# Side-chain changes in a minibinder against a bacterial RidA family protein

The target was a bacterial RidA family protein.

Target sequence: MKKTILTAPSAPAAIGPYAHGNAFEGLIFTSGQLPVDGETSKVVEGGITEQSQKSLENLVAVLEAGGGNVDTVLKTTCYLANISDFVAFNAVYAEVFKTDCPARSCFAVKDLPMGVLVEVEAIAHKA

Starting binder: GLEEVLRMLEIQRETMKAIARLNGIDVKEVEKLAEKIKKLVEKRSKEGYSVKELKEIIIEEFTRFLKENGVTRIP

Predicted complex (target, then binder):
């Protein structure tokens, strides 16, 4: 059996030794999704709320490329630049994952790529 | 409307209680803050604050709570 490499239509081409995601045997694995606009390749303007919205939007795009959606997510891992951003992040997250929520790990890290405030990855199944 | 904002407050209240337990903070402090926020949100709603502005109050108040208590662990 071989994995399928996923590419979100709205994301810039992956530059480096990684893919936006992989699918295998009905499972979907995403890379960490940054709050980057696929058209401009720049971090979106704004703070944690705007960046959380974009990161989750990018995450959903990769899930859909693999045949999944928000309702098929099994696990999220959420990385914050500052733990104090959690409440604002959680407000955005709760608008995306409303019922039958995935398992979640959320914690602050020393640094994130491009100086972003948030990065989110997921494991899901195909719908 | 106000109902949507109060639902968000309930979600955040339960989250903050979990955080309080994880960080050794008395859950009653979260309950007191949540009740204070509810009254503030209800008052500001009558004063014409938008849904967005009301949600920002909830975020700001709970964020301040995390900072004031030096929270380092979240579920």
């Amino acid at each position: 059996m071989k994995k399928t490499i996923l590419t979100a239509p709205s994301a810039p081409a992956a530059i480096g030794p990684y893919a936006h995601g992989n699918a295998f045997e009905g499972l979907i694995f995403t890379s960490g999704q940054l709050p980057v606009d696929g058209e401009t390749s720049k971090v979106v303007e704004g703070g944690i709320t705007e960046q959380s919205q974009k990161s989750l939007e990018n995450l959903v795009a990769v899930l859909e490329a693999g045949g999944g959606n928000v309702d098929t997510v099994l696990k999220t891992t959420c990385y914050l630049a500052n733990i104090s951003d959690f409440v604002a992040f959680n407000a955005v997250y709760a608008e995306v994952f409303k019922t039958d929520c995935p398992a979640r790990s959320c914690f602050a890290v020393k640094d994130l790529p491009m100086g972003v405030l948030v990065e989110v990855e997921a494991i899901a199944h195909k719908a | 409307g106000l109902e949507e904002v109060l639902r968000m407050l309930e979600i955040q209240r339960e989250t903050m209680k979990a955080i309080a337990r994880l960080n050794g903070i008395d859950v009653k402090e979260v309950e007191k803050l949540a009740e204070k926020i509810k009254k503030l949100v209800e008052k500001r709603s009558k004063e014409g604050y938008s849904v967005k502005e009301l949600k920002e109050i909830i975020i700001e108040e709970f964020t301040r709570f995390l900072k004031e208590n030096g929270v380092t662990r979240i579920p």

All structures and outcomes below were computed predictions, not measurements.

## Round 1: V71W + I74V

In the binder's C-terminal loop, V71 grazed target I83, while I74 packed against target I83, F86 and C106. Following these mutations, predicted binding was weaker, and the starting design remained the template, the best design so far.

The variant could not be placed reliably on the target. Valine may have underfilled the hydrophobic patch, or tryptophan may have crowded the loop.

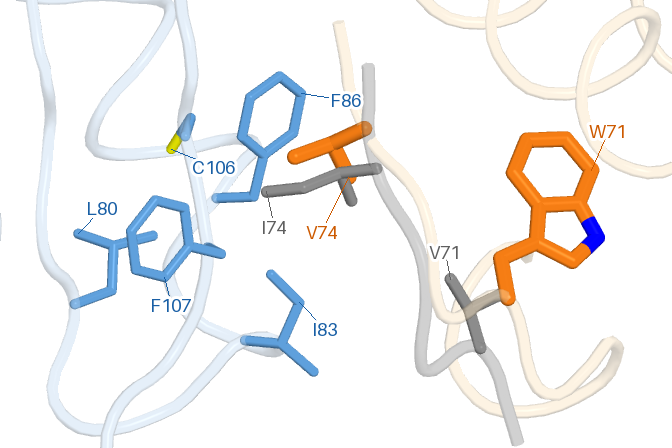
I74V + V71W near target I83, F86 and C106, with old side chains gray, new ones orange and target residues blue. Here and below, any dashes link polar atoms that lie close in one sampled model; the text counts only contacts that most of the models share.

## Round 2: M16F + I59V

Binder M16, in helix 1, lay against target F86 and V87, and binder I59, in helix 3, against target V87, A88 and A91. With this pair included, the binder was predicted to underperform the template.

No dependable binding mode emerged. A rigid ring may have fitted less well than flexible methionine, or the shorter valine may have loosened the packing.

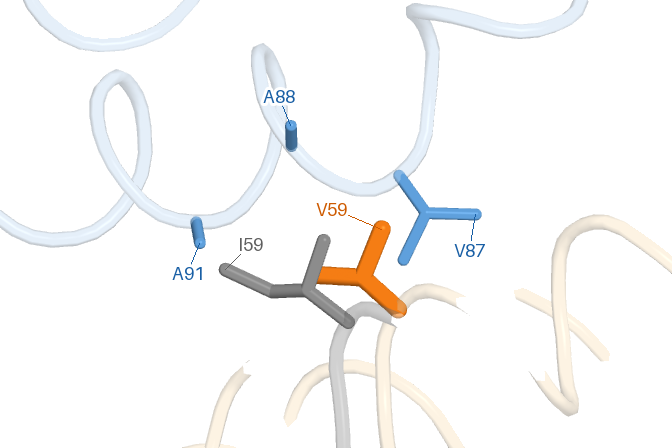
I59V beside target V87, A88 and A91.

## Round 3: T15N + T63E

T15 in binder helix 1 touched target F86 and hydrogen-bonded to target N90, while T63 in helix 3 skimmed target S84 and V87. Due to these mutations, the modelled interaction was undermined.

The new contacts were uncertain. Asparagine lacks the methyl group that may have suited target F86, and glutamate may have been repelled by nearby target D85.

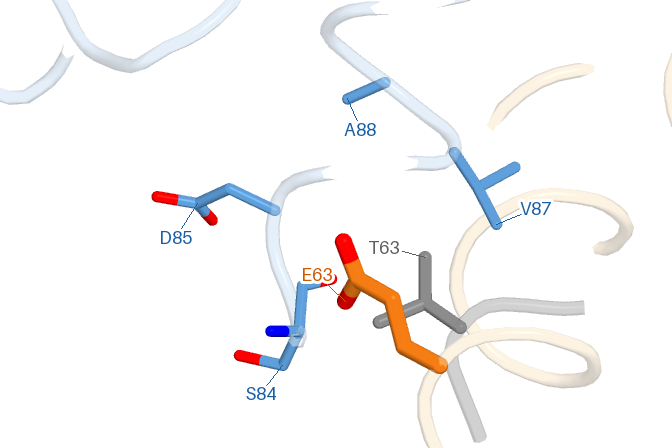
T63E beside target S84, D85, V87 and A88.

## Round 4: E42L + I74L

E42 in binder helix 2 had no consistent target contact, whereas loop residue I74 rested on target I83, F86 and C106. The predicted consequence for complex formation was a gain, and both mutations entered the template.

L74 kept the same partners, L42 gained none, and binder I59 lost its contact with target A91. These contacts did not explain the gain, which could have come from either mutation.

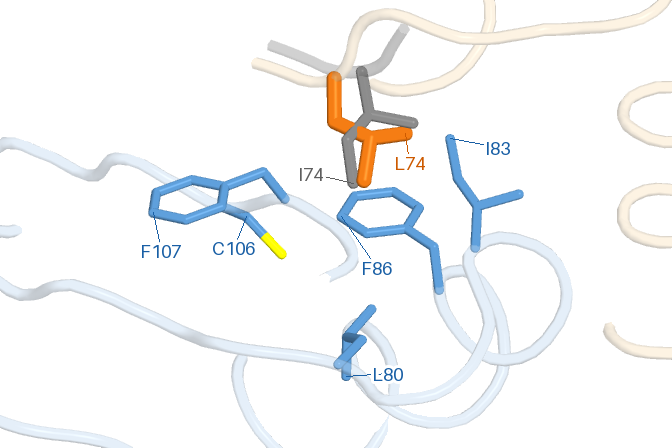
I74L among target L80, I83, F86, C106 and F107.

## Round 5: M8I + R73K

Binder M8, in helix 1, lightly touched target A91, and loop residue R73 brushed target I83. Following the two substitutions, the binder was expected to bind more weakly.

I8 now grazed target E95, and K73 stayed in marginal contact with target I83. Such faint contacts offered little explanation, although β-branched isoleucine generally favors helices less than methionine does.

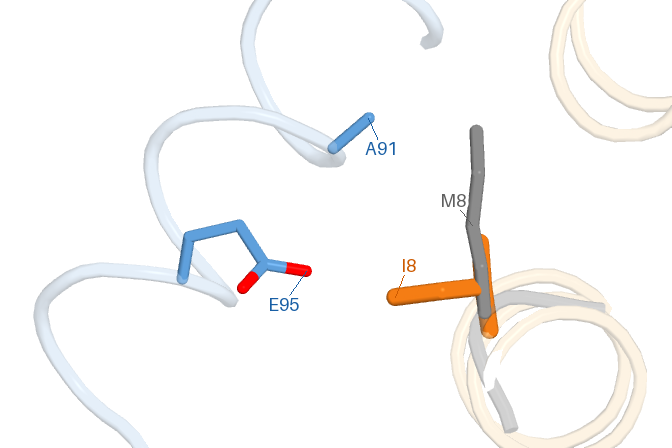
M8I beside target A91 and E95.

## Round 6: I59V + T72S

I59 in binder helix 3 sat against target V87 and A88, and loop residue T72 just reached target I83. As long as it carried these mutations, the binder trailed the template in the predictions.

Both new residues retained those contacts. Each was one carbon smaller, so slightly thinner packing at either site could have been responsible.

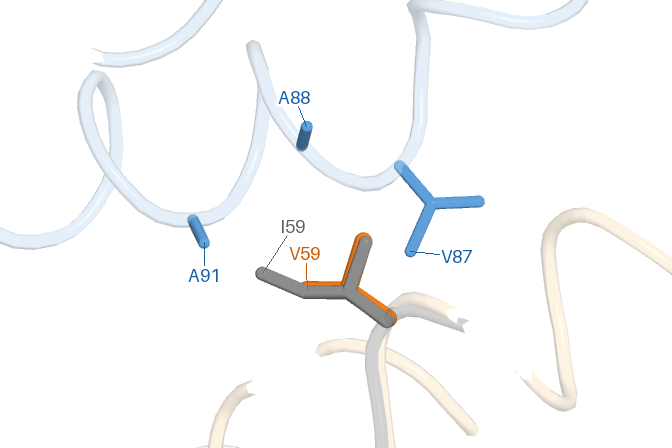
I59V with target V87, A88 and A91.

## Round 7: I11L + R73L

Binder I11, in helix 1, packed against target A94, while loop residue R73 skimmed target I83. Owing to the paired leucines, the computed interaction was weakened.

The binder's position became uncertain. Leucine's different branching may have matched the small alanine less well, or the loop may have benefited from a charged residue facing solvent.

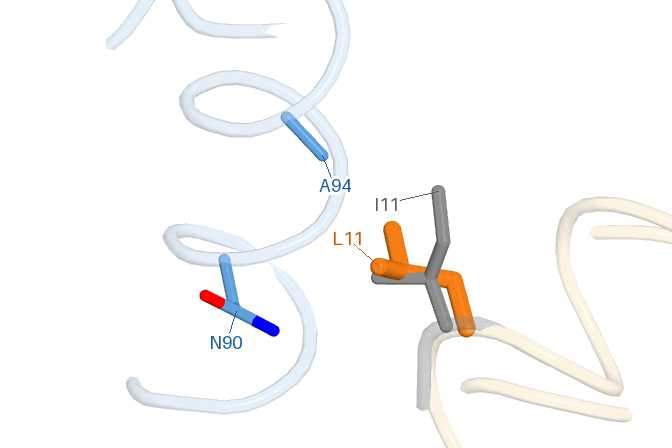
I11L beside target N90 and A94.

## Round 8: V71L + T72M

V71 and T72, neighbors in the binder's loop, each made only glancing contact with target I83. For complex formation, the predicted result was a large loss.

No reliable arrangement was found. Both replacements were larger, suggesting that this stretch of loop could not readily turn extra hydrophobic bulk into useful packing.

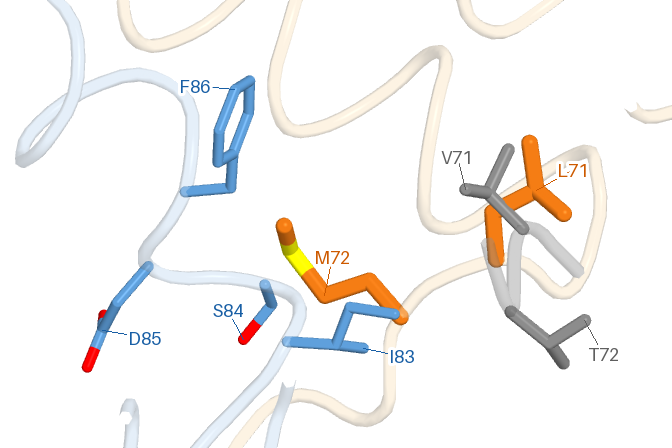
T72M + V71L, overlaid on the template's pose, near target I83, S84, D85 and F86.

## Round 9: T15I + T72F

T15 in binder helix 1 combined packing on target F86 with a hydrogen bond to target N90, and loop residue T72 grazed target I83. Following these changes, predicted binding was far weaker.

The complex was too uncertain to assign contacts. Isoleucine has no hydroxyl to offer target N90, a plausible cost, but the bulky phenylalanine could equally have disturbed the loop.

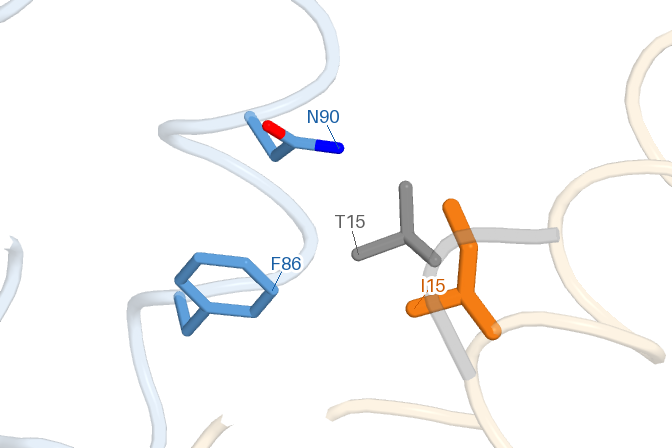
T15I beside target F86 and N90.

## Round 10: L74S + P75Q

At the binder's C terminus, L74 covered target I83, F86 and C106, and the backbone of P75 hydrogen-bonded to target R104. With both replaced, the binder was expected to fall far short of the template.

It found no well-defined placement. Small, polar serine was probably a poor match for the hydrophobic patch, and removing proline may have loosened the backbone that met target R104.

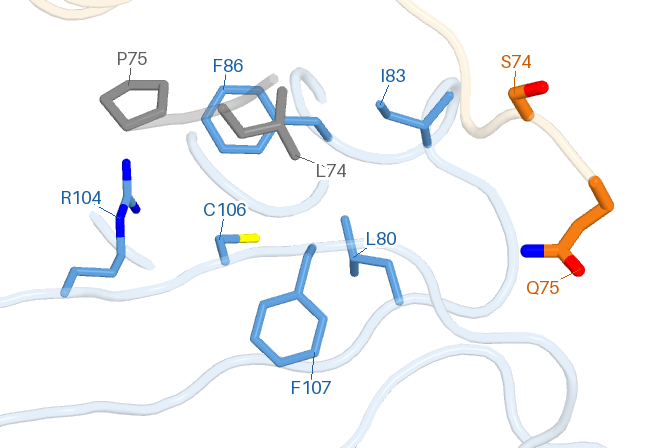
L74S + P75Q, overlaid on the template's pose, near target I83, F86, R104 and C106.

## Round 11: T15S + L74I

Binder T15 engaged target F86 and N90 from helix 1, and loop residue L74 met target I83, F86 and C106. These mutations left the modelled interaction essentially undisturbed, and the template was retained.

S15 kept the hydrogen bond to target N90 but lost the packing, while I74 touched target I83 and F86 without reaching C106. A hydroxyl at position 15 and a leucine-sized aliphatic group at 74 apparently sufficed.

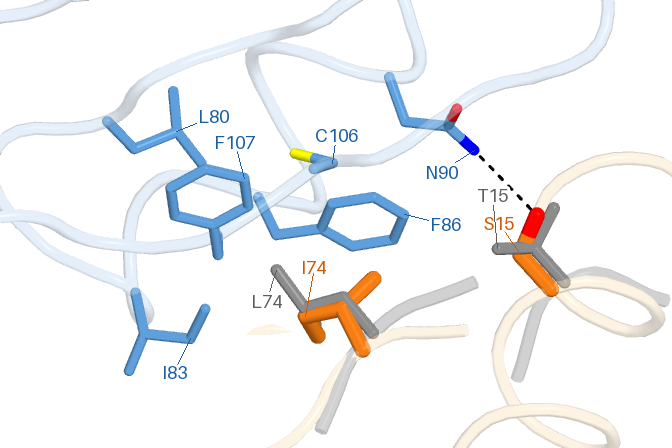
L74I + T15S near target I83, F86, N90 and C106.

## Round 12: I11F + I59M

I11 in binder helix 1 rested on target A94, and I59 in helix 3 on target V87 and A88. The computed effect on complex formation was a heavy loss.

The new contacts could not be established. Small target side chains let helices approach closely, which may have left little room for a ring or a longer chain.

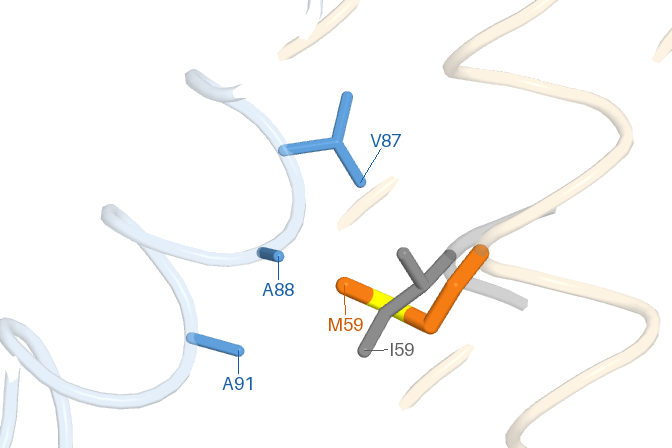
I59M beside target V87, A88 and A91.

## Round 13: E4L + L66K

Binder E4, in helix 1, lay near the like charge of target E95, and L66 in helix 3 packed against target F86 and V87. Following this pair, the binder was predicted to bind much more weakly.

No trustworthy pose resulted. Placing lysine's charge against a hydrophobic surface probably outweighed any relief of repulsion at position 4.

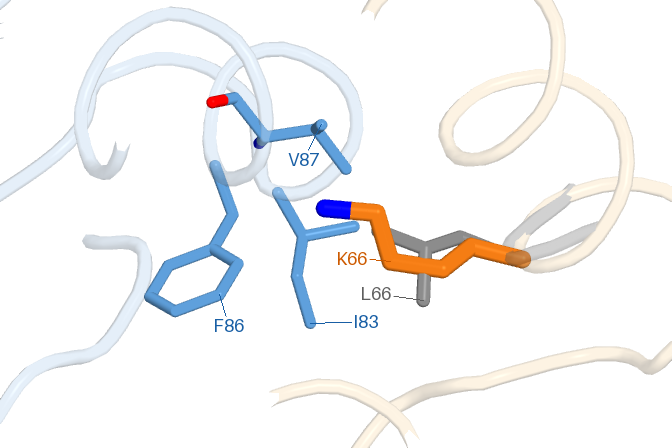
L66K, overlaid on the template's pose, near target I83, F86 and V87.

## Round 14: E4R + R73W

E4 in binder helix 1 still sat near target E95, and loop residue R73 scarcely met target I83. As long as these mutations were present, predicted binding lagged far behind the template's.

The geometry was too doubtful to show whether R4 paired with target E95. Tryptophan may have lacked a surface to bury itself against, but the charge reversal could also have contributed.

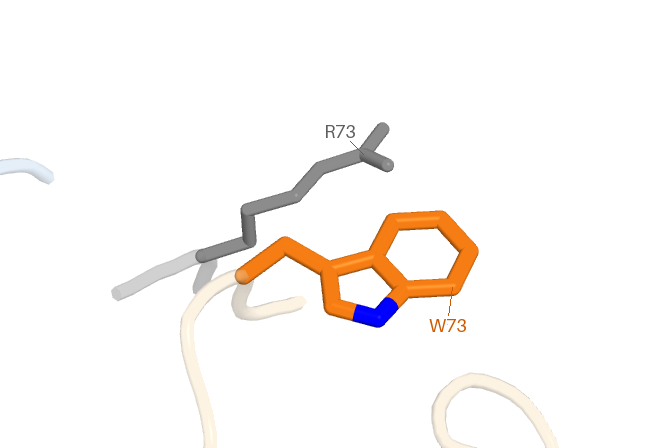
R73W, with no target residue near enough to be drawn.

## Round 15: E14K + L66I

E14 in binder helix 1 had no regular partner on the target, while L66 in helix 3 contacted target F86 and V87. Due to these mutations, the modelled interaction was reinforced, and both were carried forward.

I66 kept the same partners, K14 acquired none, and binder P75 now packed against target F86. Isoleucine may have let the loop settle closer, although lysine could have helped through helix stability or overall charge.

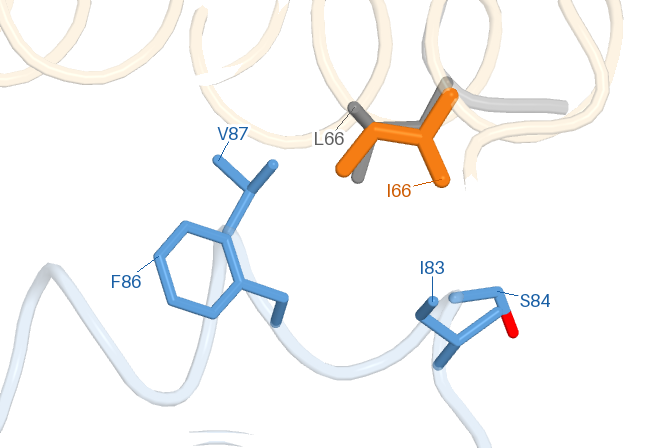
L66I beside target I83, S84, F86 and V87.

## Round 16: F62W + L74F

F62 in binder helix 3 leaned on target V87, and loop residue L74 on target I83, F86 and C106. Enlarging both brought a large predicted loss in complex formation.

The variant had no convincing placement. Either larger aromatic group may have overfilled an already snug site.

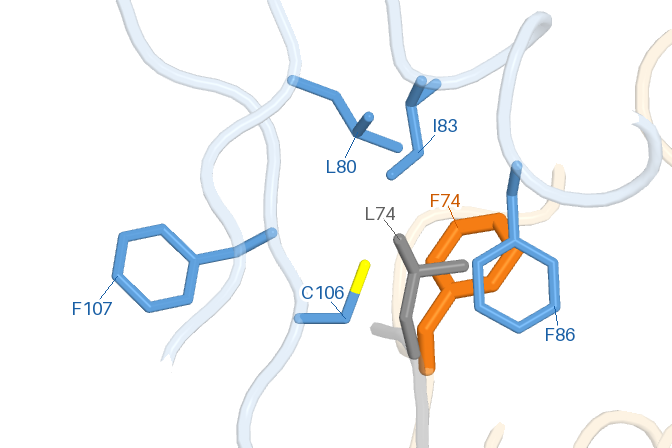
L74F among target L80, I83, F86, C106 and F107.

## Round 17: R7E + Q12R

In binder helix 1, R7 made no lasting target contact, whereas Q12 hydrogen-bonded to target N90 and the backbone of target V87. Following these substitutions, computed binding was far weaker.

The binding mode was unresolved. Arginine is longer than glutamine and its side chain cannot accept hydrogen bonds, so it probably failed to reproduce that arrangement. An effect of R7E could not be excluded.

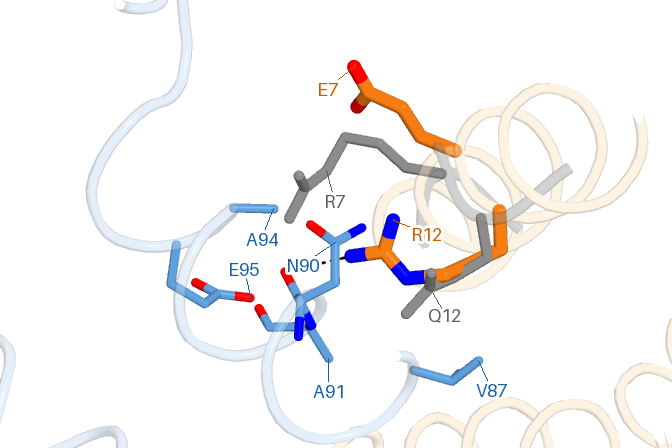
Q12R + R7E near target V87, N90, A91, A94 and E95.

## Round 18: A18Q + I19V

Binder A18, in helix 1, lacked a stable target contact, while its neighbor I19 packed against target F86. With these mutations included, the binder was predicted to outbind the template by a wide margin, and replaced it.

V19 still met target F86, Q18 found no steady partner, and binder I66 lost its packing on target V87. The contacts did not account for so large a gain, though the smaller valine may have eased the fit around target F86.

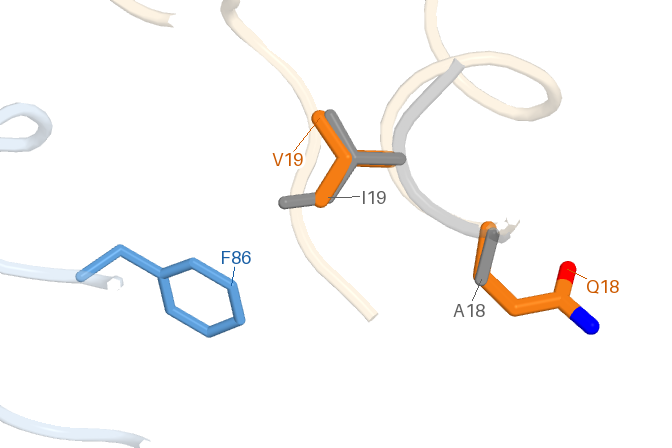
I19V + A18Q beside target F86.

## The final design and what the predictions favored

The best design carried E14K + A18Q + I19V + E42L + L66I + I74L. Its interface was modelled with confidence, and its predicted binding was far better than the starting binder's.

Final binder: GLEEVLRMLEIQRKTMKQVARLNGIDVKEVEKLAEKIKKLVLKRSKEGYSVKELKEIIIEEFTRFIKENGVTRLP

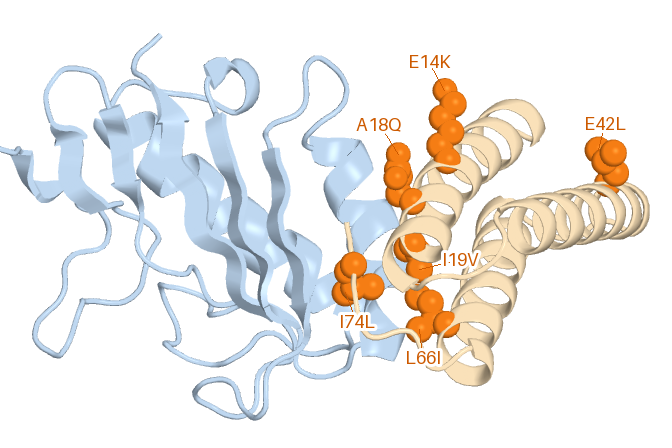
The final complex, with the target pale blue, the binder pale orange and side chains that differ from the start as orange spheres.

The predictions favored closely fitted hydrophobic packing around target I83, F86 and V87. Target F86 was met by binder T15, V19, I66, L74 and P75, with leucine or isoleucine acceptable at 74. Binder F62 covered target V87, and isoleucines at 59 and 11 suited the small target residues A88 and A94.

The favored polar groups were glutamine at binder position 12, bridging target N90 and the V87 backbone, and a hydroxyl at 15, also directed at target N90. The backbone of binder P75 bonded to target R104, while binder T63 and K67 rested against target S84.

The predictions disfavored variants that introduced larger aromatic groups, enlarged binder residues 71 or 72, replaced binder I59 or Q12, or put a charge at 66 or a small polar residue at 74. Because mutations always came in pairs, these preferences remained inferences. Every predicted gain combined a subtle aliphatic exchange beside target F86 with a change outside the contact surface.